Side-chain substitutions in a nanobody against a helix-turn-helix regulator

The target is a helix-turn-helix transcriptional regulator, or possibly one domain of it. The site combines a largely nonpolar helical patch with neighboring loops that offer backbone groups for hydrogen bonding.

Target sequence: MQPAARHLLRAKDLADARYFEPLTVADLAAAAALSPAHFSREFKRAFGEAPHQYLLTRRLERAAALLRNTDRSVTDICFAVGLGSLGSFTTSFRRVYGASPGDYRDSFPPARRHIRIPGCVAQAYGRPQNRTFREVAAS

Starting nanobody (VHH) sequence: EVQLVESGGGLVQPGGSLTLSCAASGFTFSRYQMAWYRQAPGKKRELVAFITAGGNTDYMDSVKGRFTISRDNAKNSVYLQMNSLRAEDTAVYYCAANDPRTVRISWGQGTLVTVSS

The two are predicted to dock like this:
């Protein structure tokens, strides 16, 4: 019981750390020391999503952050997060976020990289999120 | 330091073919996503084709079926085979590398492709 759960956590940790790489379900299954079919069922039971959907969701979350925090084009963002199809990106994004990538972006203020907020203004809002605007290079 | 060196550009007649090459150095090539962009005079730079580290590819609609992107991880190189060239393909073509961890794009200096009679 605990060894199997530890194996599944190892695969989840791999996905969380490296989802932006070309990981396959087979790679995750190998990390769990399980066959791909057995792994897919156990992973979904443990974490609520099939492994391929889990990876896709992680990449879409990163795409959403880039849409909010930069003015990079939708096609550039698709390329940047490692999704394999420009056409499927829009469809998958709409399914998860309820809007096209462009419409999602338009529901937020202009990209933070282009908003210059003086330090005194940030302090006036009293927000601890003065931990800088999610520096893009790090994420 | 990331370095990308394009080659293979030149003058070609409509309907002709060219192969662009990009030699990469200064990073672990197999982990990077690679792309070709182009910029025609007076236009914004646009993504032409990309290839992920795992080998998945996609193309802009206007080049689909005519262009093929490929990579050779042993040679740290990415290629763009351009067939059935048209006048609107005239542009400076740029090799691009994206470290998916940081999502920063590194650029080559570009190679000129001119499609003219």
């Amino acid at each position: 019981m605990q060894p199997a759960a530890r194996h599944l956590l190892r695969a989840k940790d791999l996905a969380d750390a490296r989802y932006f790489e070309p990981l396959t379900v087979a790679d995750l299954a190998a990390a769990a020391a399980l066959s791909p079919a057995h792994f897919s069922r156990e992973f979904k039971r443990a974490f609520g999503e099939a492994p391929h959907q889990y990876l896709l969701t992680r990449r879409l979350e990163r795409a959403a952050a880039l849409l909010r925090n930069t003015d990079r084009s939708v096609t550039d963002i698709c390329f940047a997060v490692g999704l394999g199809s420009l056409g499927s990106f829009t469809t998958s994004f709409r399914r998860v976020y309820g809007a096209s990538p462009g419409d999602y972006r338009d529901s937020f203020p202009p990209a933070r990289r282009h908003i210059r907020i003086p330090g005194c203004v940030a302090q006036a809002y009293g927000r601890p999120q003065n931990r800088t605007f999610r520096e893009v290079a790090a994420s | 330091e990331v370095q990308l060196v394009e080659s293979g550009g030149g003058l070609v007649q409509p309907g002709g073919s060219l192969t662009l090459s990009c030699a990469a150095s200064g990073f672990t090539f197999s982990r990077y996503q690679m792309a070709w962009y182009r910029q025609a005079p007076g236009k914004k730079r646009e993504l032409v084709a990309f290839i992920t580290a795992g080998g998945n590819t996609d193309y802009m609609d206007s080049v689909k079926g005519r262009f093929t992107i490929s990579r050779d991880n042993a040679k740290n190189s990415v290629y763009l085979q351009m067939n059935s060239l048209r006048a609107e393909d005239t542009a400076v073509y740029y090799c691009a590398a994206n470290d998916p961890r940081t999502v920063r794009i590194s650029w080559g200096q570009g190679t000129l492709v001119t499609v003219s009679s």

All structures and outcomes here are computed predictions, untested by experiment. Residues are numbered sequentially along each chain, not by an antibody scheme. Every substitution is in the binder, and each mutant is built on and compared with the template, the best design so far.

How does Gln33Asn, in CDR1, look for binding? Very promising: predicted binding improves greatly, and this mutant becomes the template. Glutamine rests against target Phe79 and hydrogen-bonds to the target backbone at Phe79 and Gly82. Asparagine keeps only the packing, so the contacts do not explain the gain, though an amide one carbon shorter may fit more easily.

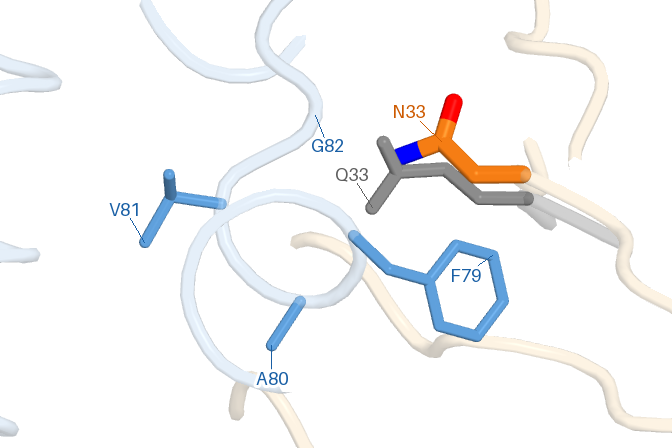
Gln33Asn is shown with the old side chain gray, the new one orange, and target Phe79 through Gly82 blue. In every panel, a dashed line is a polar contact in that particular model; the text counts only contacts that most of the models share.

Is binding better after Arg31Tyr/Asn98Ala/Pro100Gly, or not? Far better, the prediction says, and all three are carried forward. In CDR1, Tyr31 trades a salt bridge with target Glu21 for packing against it. In CDR3, Ala98 still touches target Phe79 and Ala80 but gives up hydrogen bonds to their backbone, while Gly100 loses most of proline's contact with target Phe20. Binder Asn33 takes over those backbone bonds, and binder Thr52 meets target Gly82. A trimmer CDR3 may let Asn33 settle in, but no substitution can be credited alone.

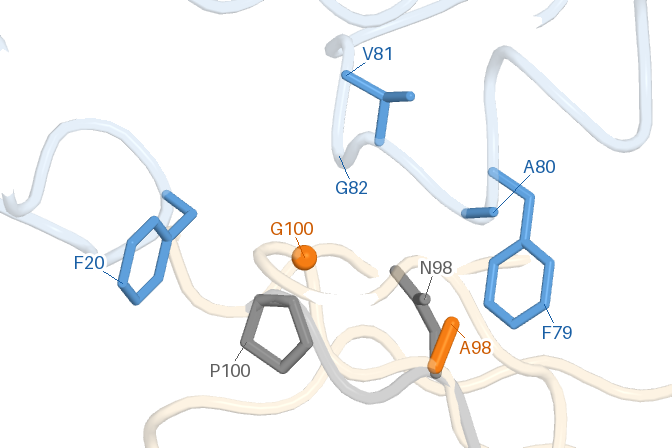
Asn98Ala and Pro100Gly appear with target Phe20, Phe79 and Ala80.

With Arg101Gly, is binding to the target tightened or loosened? Much loosened, by the look of the prediction. This CDR3 position keeps its backbone hydrogen bond to target Arg62 but no longer lies against target Phe20. Losing that packing probably matters, and glycine may also make the loop too flexible.

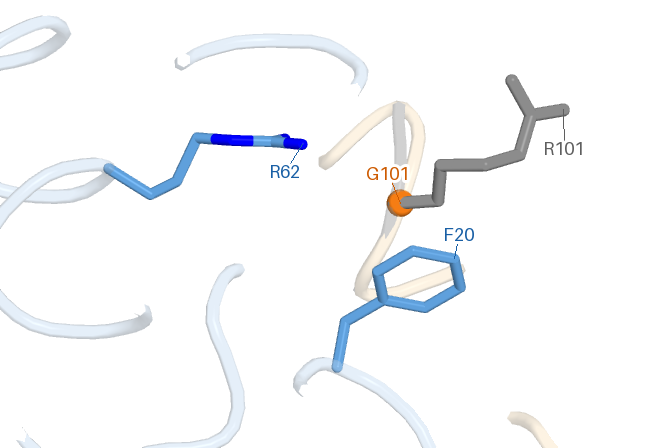
Arg101Gly is drawn beside target Phe20 and Arg62.

How does Ala35Trp look for binding? Poor; modelled binding deteriorates sharply. The methyl group of Ala35, in CDR1, touches target Phe79, and an indole probably cannot fit there. The mutant has no reliable placement from which to read new contacts.

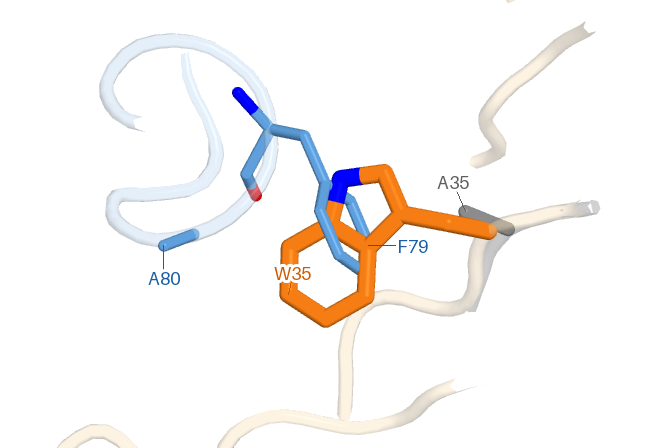
Ala35Trp is overlaid on the template's pose near target Phe79 and Ala80.

Is binding better after Asn33Gly/Ala96Phe? No, it is predicted to be far worse, and the binder's position becomes uncertain. Glycine removes the amide that bonds to the target backbone at Phe79 and Ala80. In CDR3, phenylalanine adds a ring where alanine already meets target Phe79. Lost bonds, crowding or both could be responsible.

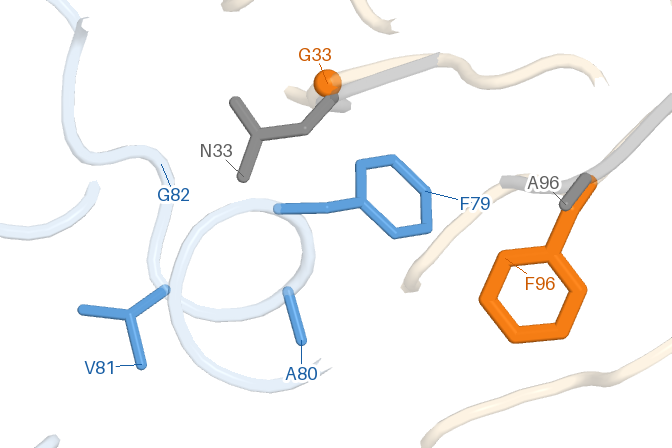
Asn33Gly/Ala96Phe is laid onto the template's pose beside target Phe79 through Gly82.

Does Ala35Val/Phe50Arg tighten or loosen binding? It is expected to loosen it greatly, with no dependable pose emerging. Valine adds branching next to target Phe79, while arginine puts a charge in place of the CDR2 ring that covers target Cys78, Phe79 and Gly84. Either might spoil this snug, nonpolar fit.

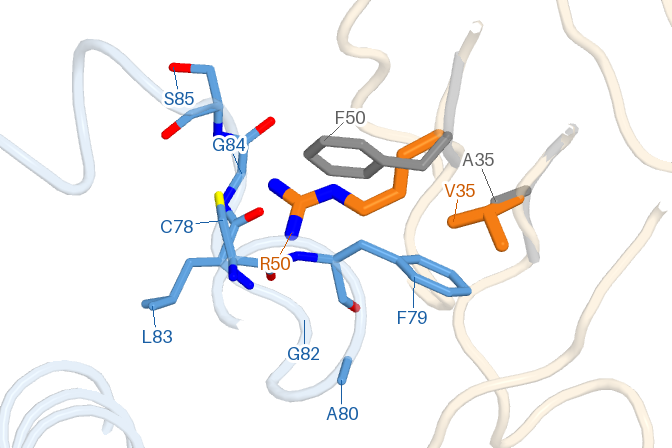
Ala35Val/Phe50Arg is superimposed on the template's pose with target Cys78, Phe79 and Gly84.

What is the outlook for Asp58Leu, in CDR2? Poor, with a large fall in predicted binding. Aspartate touches target Ser85 and hydrogen-bonds to the backbone of target Leu86. Leucine touches both residues but cannot form that bond. Elsewhere, binder Phe50 gains contact with target Leu83 and binder Val103 loses target Val81. Extra nonpolar contact seems a poor trade for a well-placed hydrogen-bond acceptor.

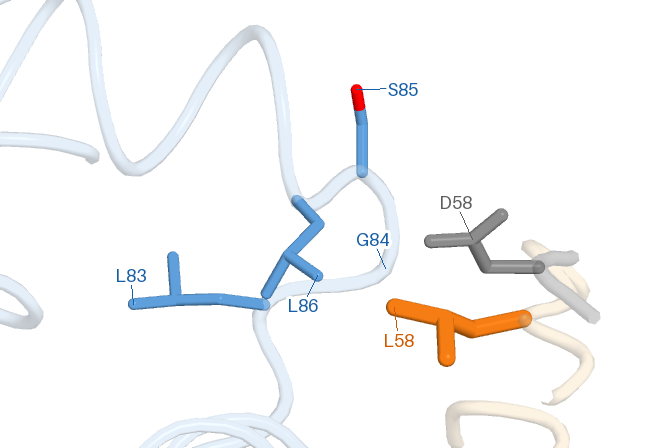
Asp58Leu appears beside target Leu83 through Leu86.

Is binding better after Asn33Pro/Ala98Asn, or not? It is far worse in the prediction, which finds no convincing arrangement. Proline cannot reproduce the bonds from Asn33 to target Phe79 and Ala80, and it constrains the binder's backbone. Restoring Asn98, which earlier bonded to those same residues, evidently does not compensate.

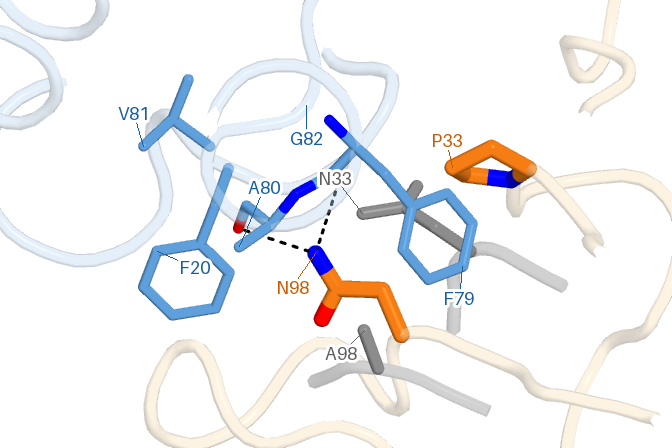
Asn33Pro/Ala98Asn is shown with target Phe20, Phe79 and Ala80.

With Asn56Ser/Arg101Ile/Ile105Leu, is binding tightened or loosened? Greatly loosened, as computed. Ser56 in CDR2 still meets target Gly84. In CDR3, Ile101 keeps the packing with target Phe20 and the backbone bond to target Arg62, and Leu105 stays on target Phe79. These preserved contacts leave the decline unexplained.

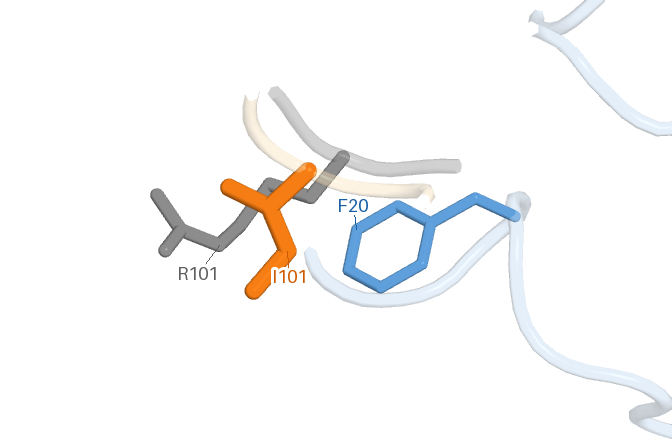
Arg101Ile is drawn next to target Phe20.

How does Tyr31Met/Arg104Glu look for binding? Promising: predicted binding improves, and this mutant becomes the template. Flexible Met31 retains contact with target Glu21 and also reaches the nonpolar ring of target Pro22. Position 104, in CDR3, has no lasting target contact before or after. The added packing is a plausible cause, but the charge reversal could contribute indirectly.

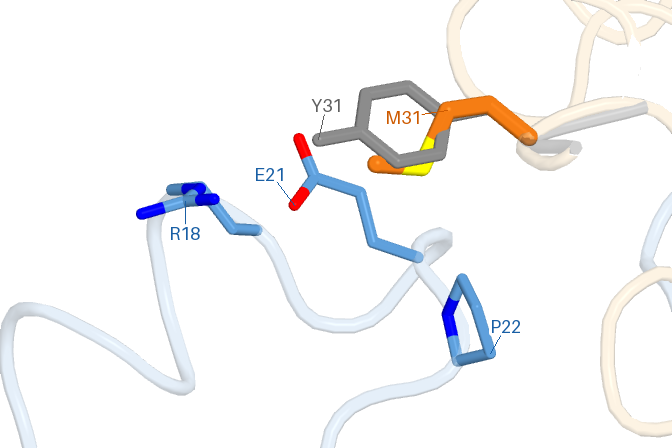
Tyr31Met appears with target Arg18, Glu21 and Pro22.

Is binding better after Asn33Arg/Arg101Lys? No, modelled binding is much worse. Arg33 spreads over target Phe79 through Gly82 and bonds to the target backbone at Phe20 and Val81 instead of Phe79 and Ala80. Lys101 preserves arginine's contacts. Binder Gly100 gains a backbone bond to target Arg62, while binder Thr52 leaves target Gly82. Despite touching more, the long Arg33 may disturb the close fit that asparagine allows.

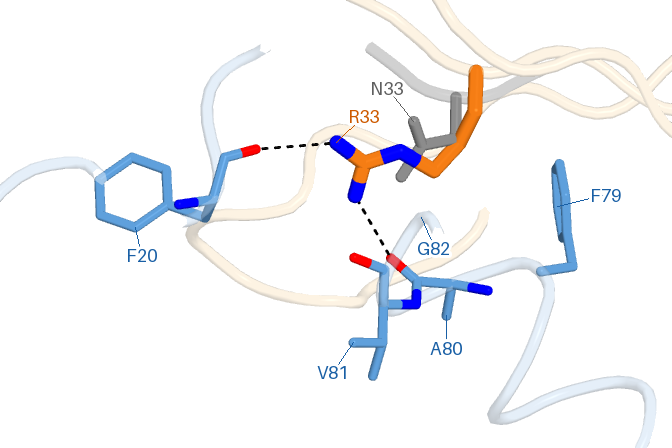
Asn33Arg is shown among target Phe20 and Phe79 through Gly82.

Does Asn33Phe/Ala53Val tighten or loosen binding? It loosens predicted binding severely, and the pose is too uncertain to interpret. Phenylalanine is bulky and cannot hydrogen-bond to target Phe79 and Ala80, while valine enlarges a CDR2 residue already touching target Pro22. Their effects cannot be separated.

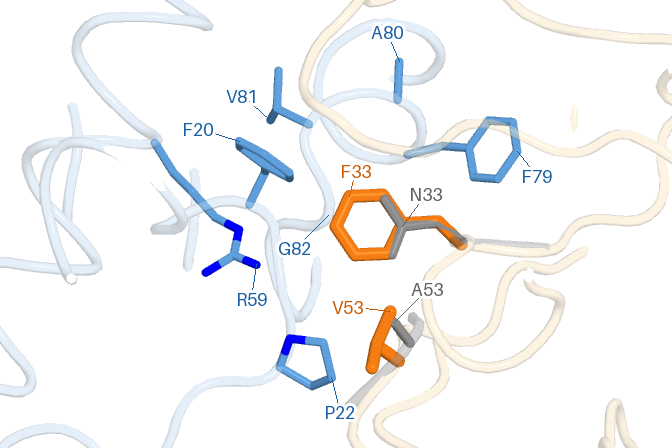
Asn33Phe/Ala53Val is overlaid on the template's pose near target Pro22, Phe79 and Ala80.

How does Gly54Ala look for binding? Unremarkable, with predicted binding about the same, so the template keeps glycine. Either residue only grazes target Pro22, suggesting that a methyl group at this edge of CDR2 has little to engage.

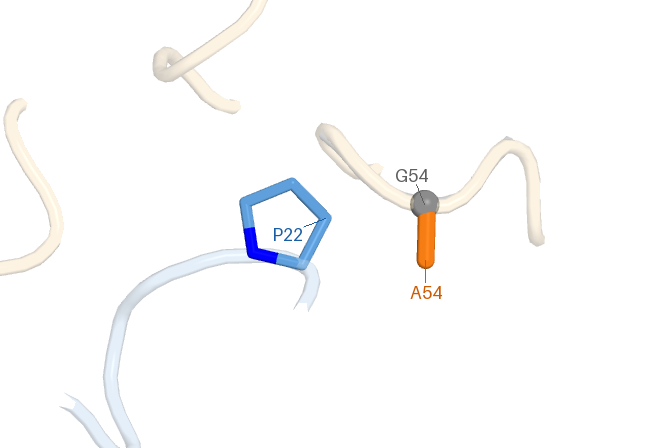
Gly54Ala is drawn beside target Pro22.

Is binding better after Phe50Val/Asp58Glu, or not? It is expected to be far worse. Phe50 spans target Cys78, Phe79, Gly84 and Ser85, of which valine reaches only Phe79. The longer Glu58 touches target Gly84 and Ser85 but loses the bond to target Leu86, so keeping the charge does not preserve that interaction. Binder Asn33 also loses its bonds to the target backbone, and binder Thr52 parts from target Gly82, suggesting that the disturbance spreads.

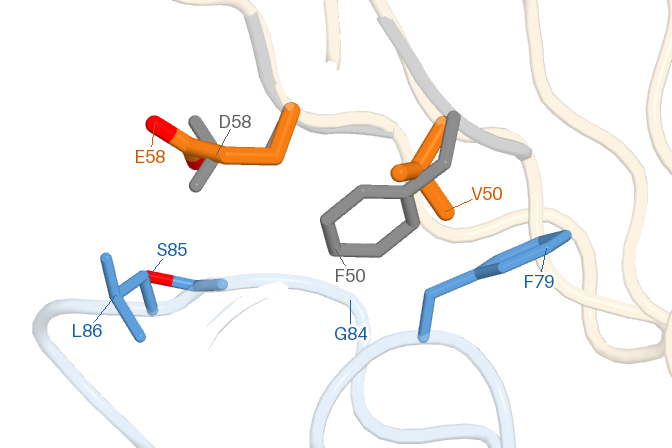
Phe50Val/Asp58Glu appears with target Phe79 and Gly84 through Leu86, with the template laid onto the new pose.

With Phe50Trp/Asp58Trp/Gly100Tyr, is binding tightened or loosened? Much loosened in the prediction, and the binder shifts. Trp50 reaches target Thr75 and bonds to the backbone of target Gly84, while Trp58 abandons target Ser85 and Leu86 for Thr75. Tyr100 meets target Val81 and Gly82 and makes a backbone bond to target Arg62. Binder Asn33 swaps its usual hydrogen bonds for one to target Gly82, and binder Met31 loses target Glu21. The larger rings may push the interface out of register.

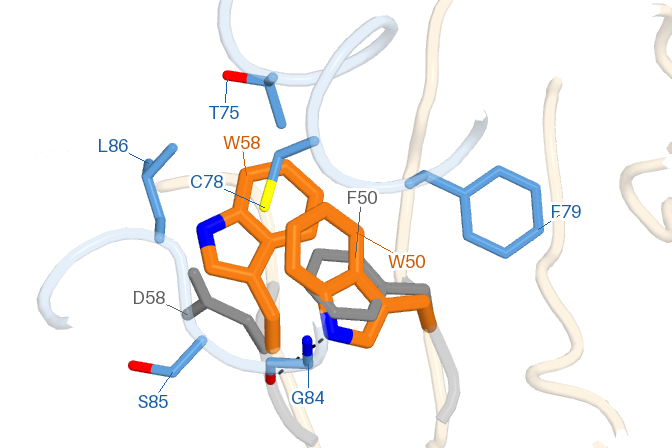
Phe50Trp and Asp58Trp are shown with target Thr75, Phe79, Gly84 and Leu86, with the template fitted onto the new pose.

How does Ser30Phe/Thr52Leu/Val103Trp look for binding? Poor; computed binding deteriorates greatly, and the pose moves. In CDR1, Phe30 loses serine's faint contact with target Pro22. In CDR2, Leu52 extends from target Gly82 to Leu83 and Gly84. In CDR3, Trp103 keeps the backbone bond to target Arg72 but exchanges target Leu66 and Ala80 for Tyr19 and Phe20. Hydrogen bonds from binder Asn33 to target Ala80 and from binder Arg101 to target Arg62 disappear, perhaps because the added bulk displaces the loops.

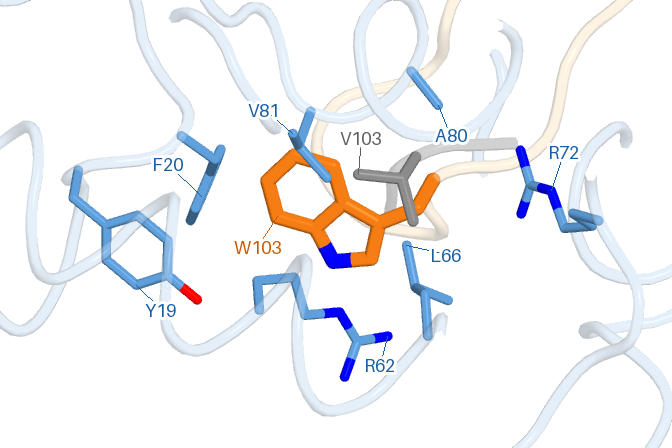
Val103Trp appears among target Tyr19, Phe20, Arg62, Leu66 and Arg72, with the template overlaid on the new pose.

The best design overall is the template established by Tyr31Met/Arg104Glu. It differs from the start by Arg31Met/Gln33Asn/Asn98Ala/Pro100Gly/Arg104Glu and is predicted to bind far better, with a confidently modelled interface.

Final sequence: EVQLVESGGGLVQPGGSLTLSCAASGFTFSMYNMAWYRQAPGKKRELVAFITAGGNTDYMDSVKGRFTISRDNAKNSVYLQMNSLRAEDTAVYYCAAADGRTVEISWGQGTLVTVSS

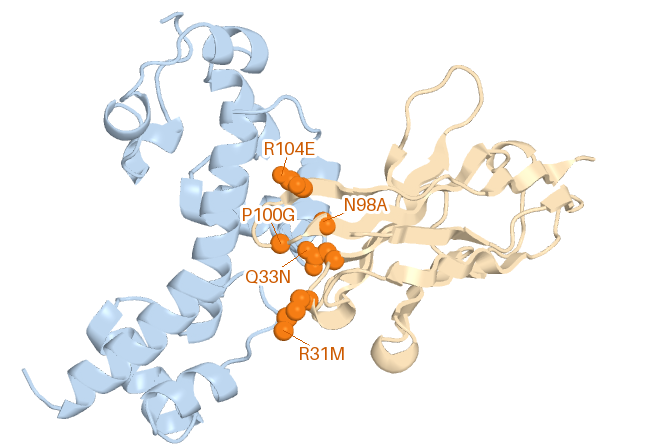
The final complex shows the target in pale blue and the binder in pale orange, with side chains changed from the start as orange spheres.

The predictions favor a binder that closely surrounds target Phe79, using small Ala35, Ala96 and Ala98, aromatic Tyr37 and Phe50, and aliphatic Ile105. They also favor well-placed polar groups: a short amide at binder position 33 for the backbone of target Phe79 and Ala80, aspartate at 58 for the backbone of target Leu86, and framework Tyr37 for target Asp76.

Around that core, the preferred binder sets Arg101 against target Phe20, compact Val103 against target Leu66 and Val81, and Met31 against target Glu21 and Pro22, while its CDR3 backbone bonds to target Arg62 and Arg72. Single substitutions support the choices at binder positions 33, 35, 58 and 101; the rest rely on combined substitutions or contacts alone. The predictions argue against crowding target Phe79, stripping the side chain from binder position 101, or trading the hydrogen bonds of binder Asn33 and Asp58 for bulk.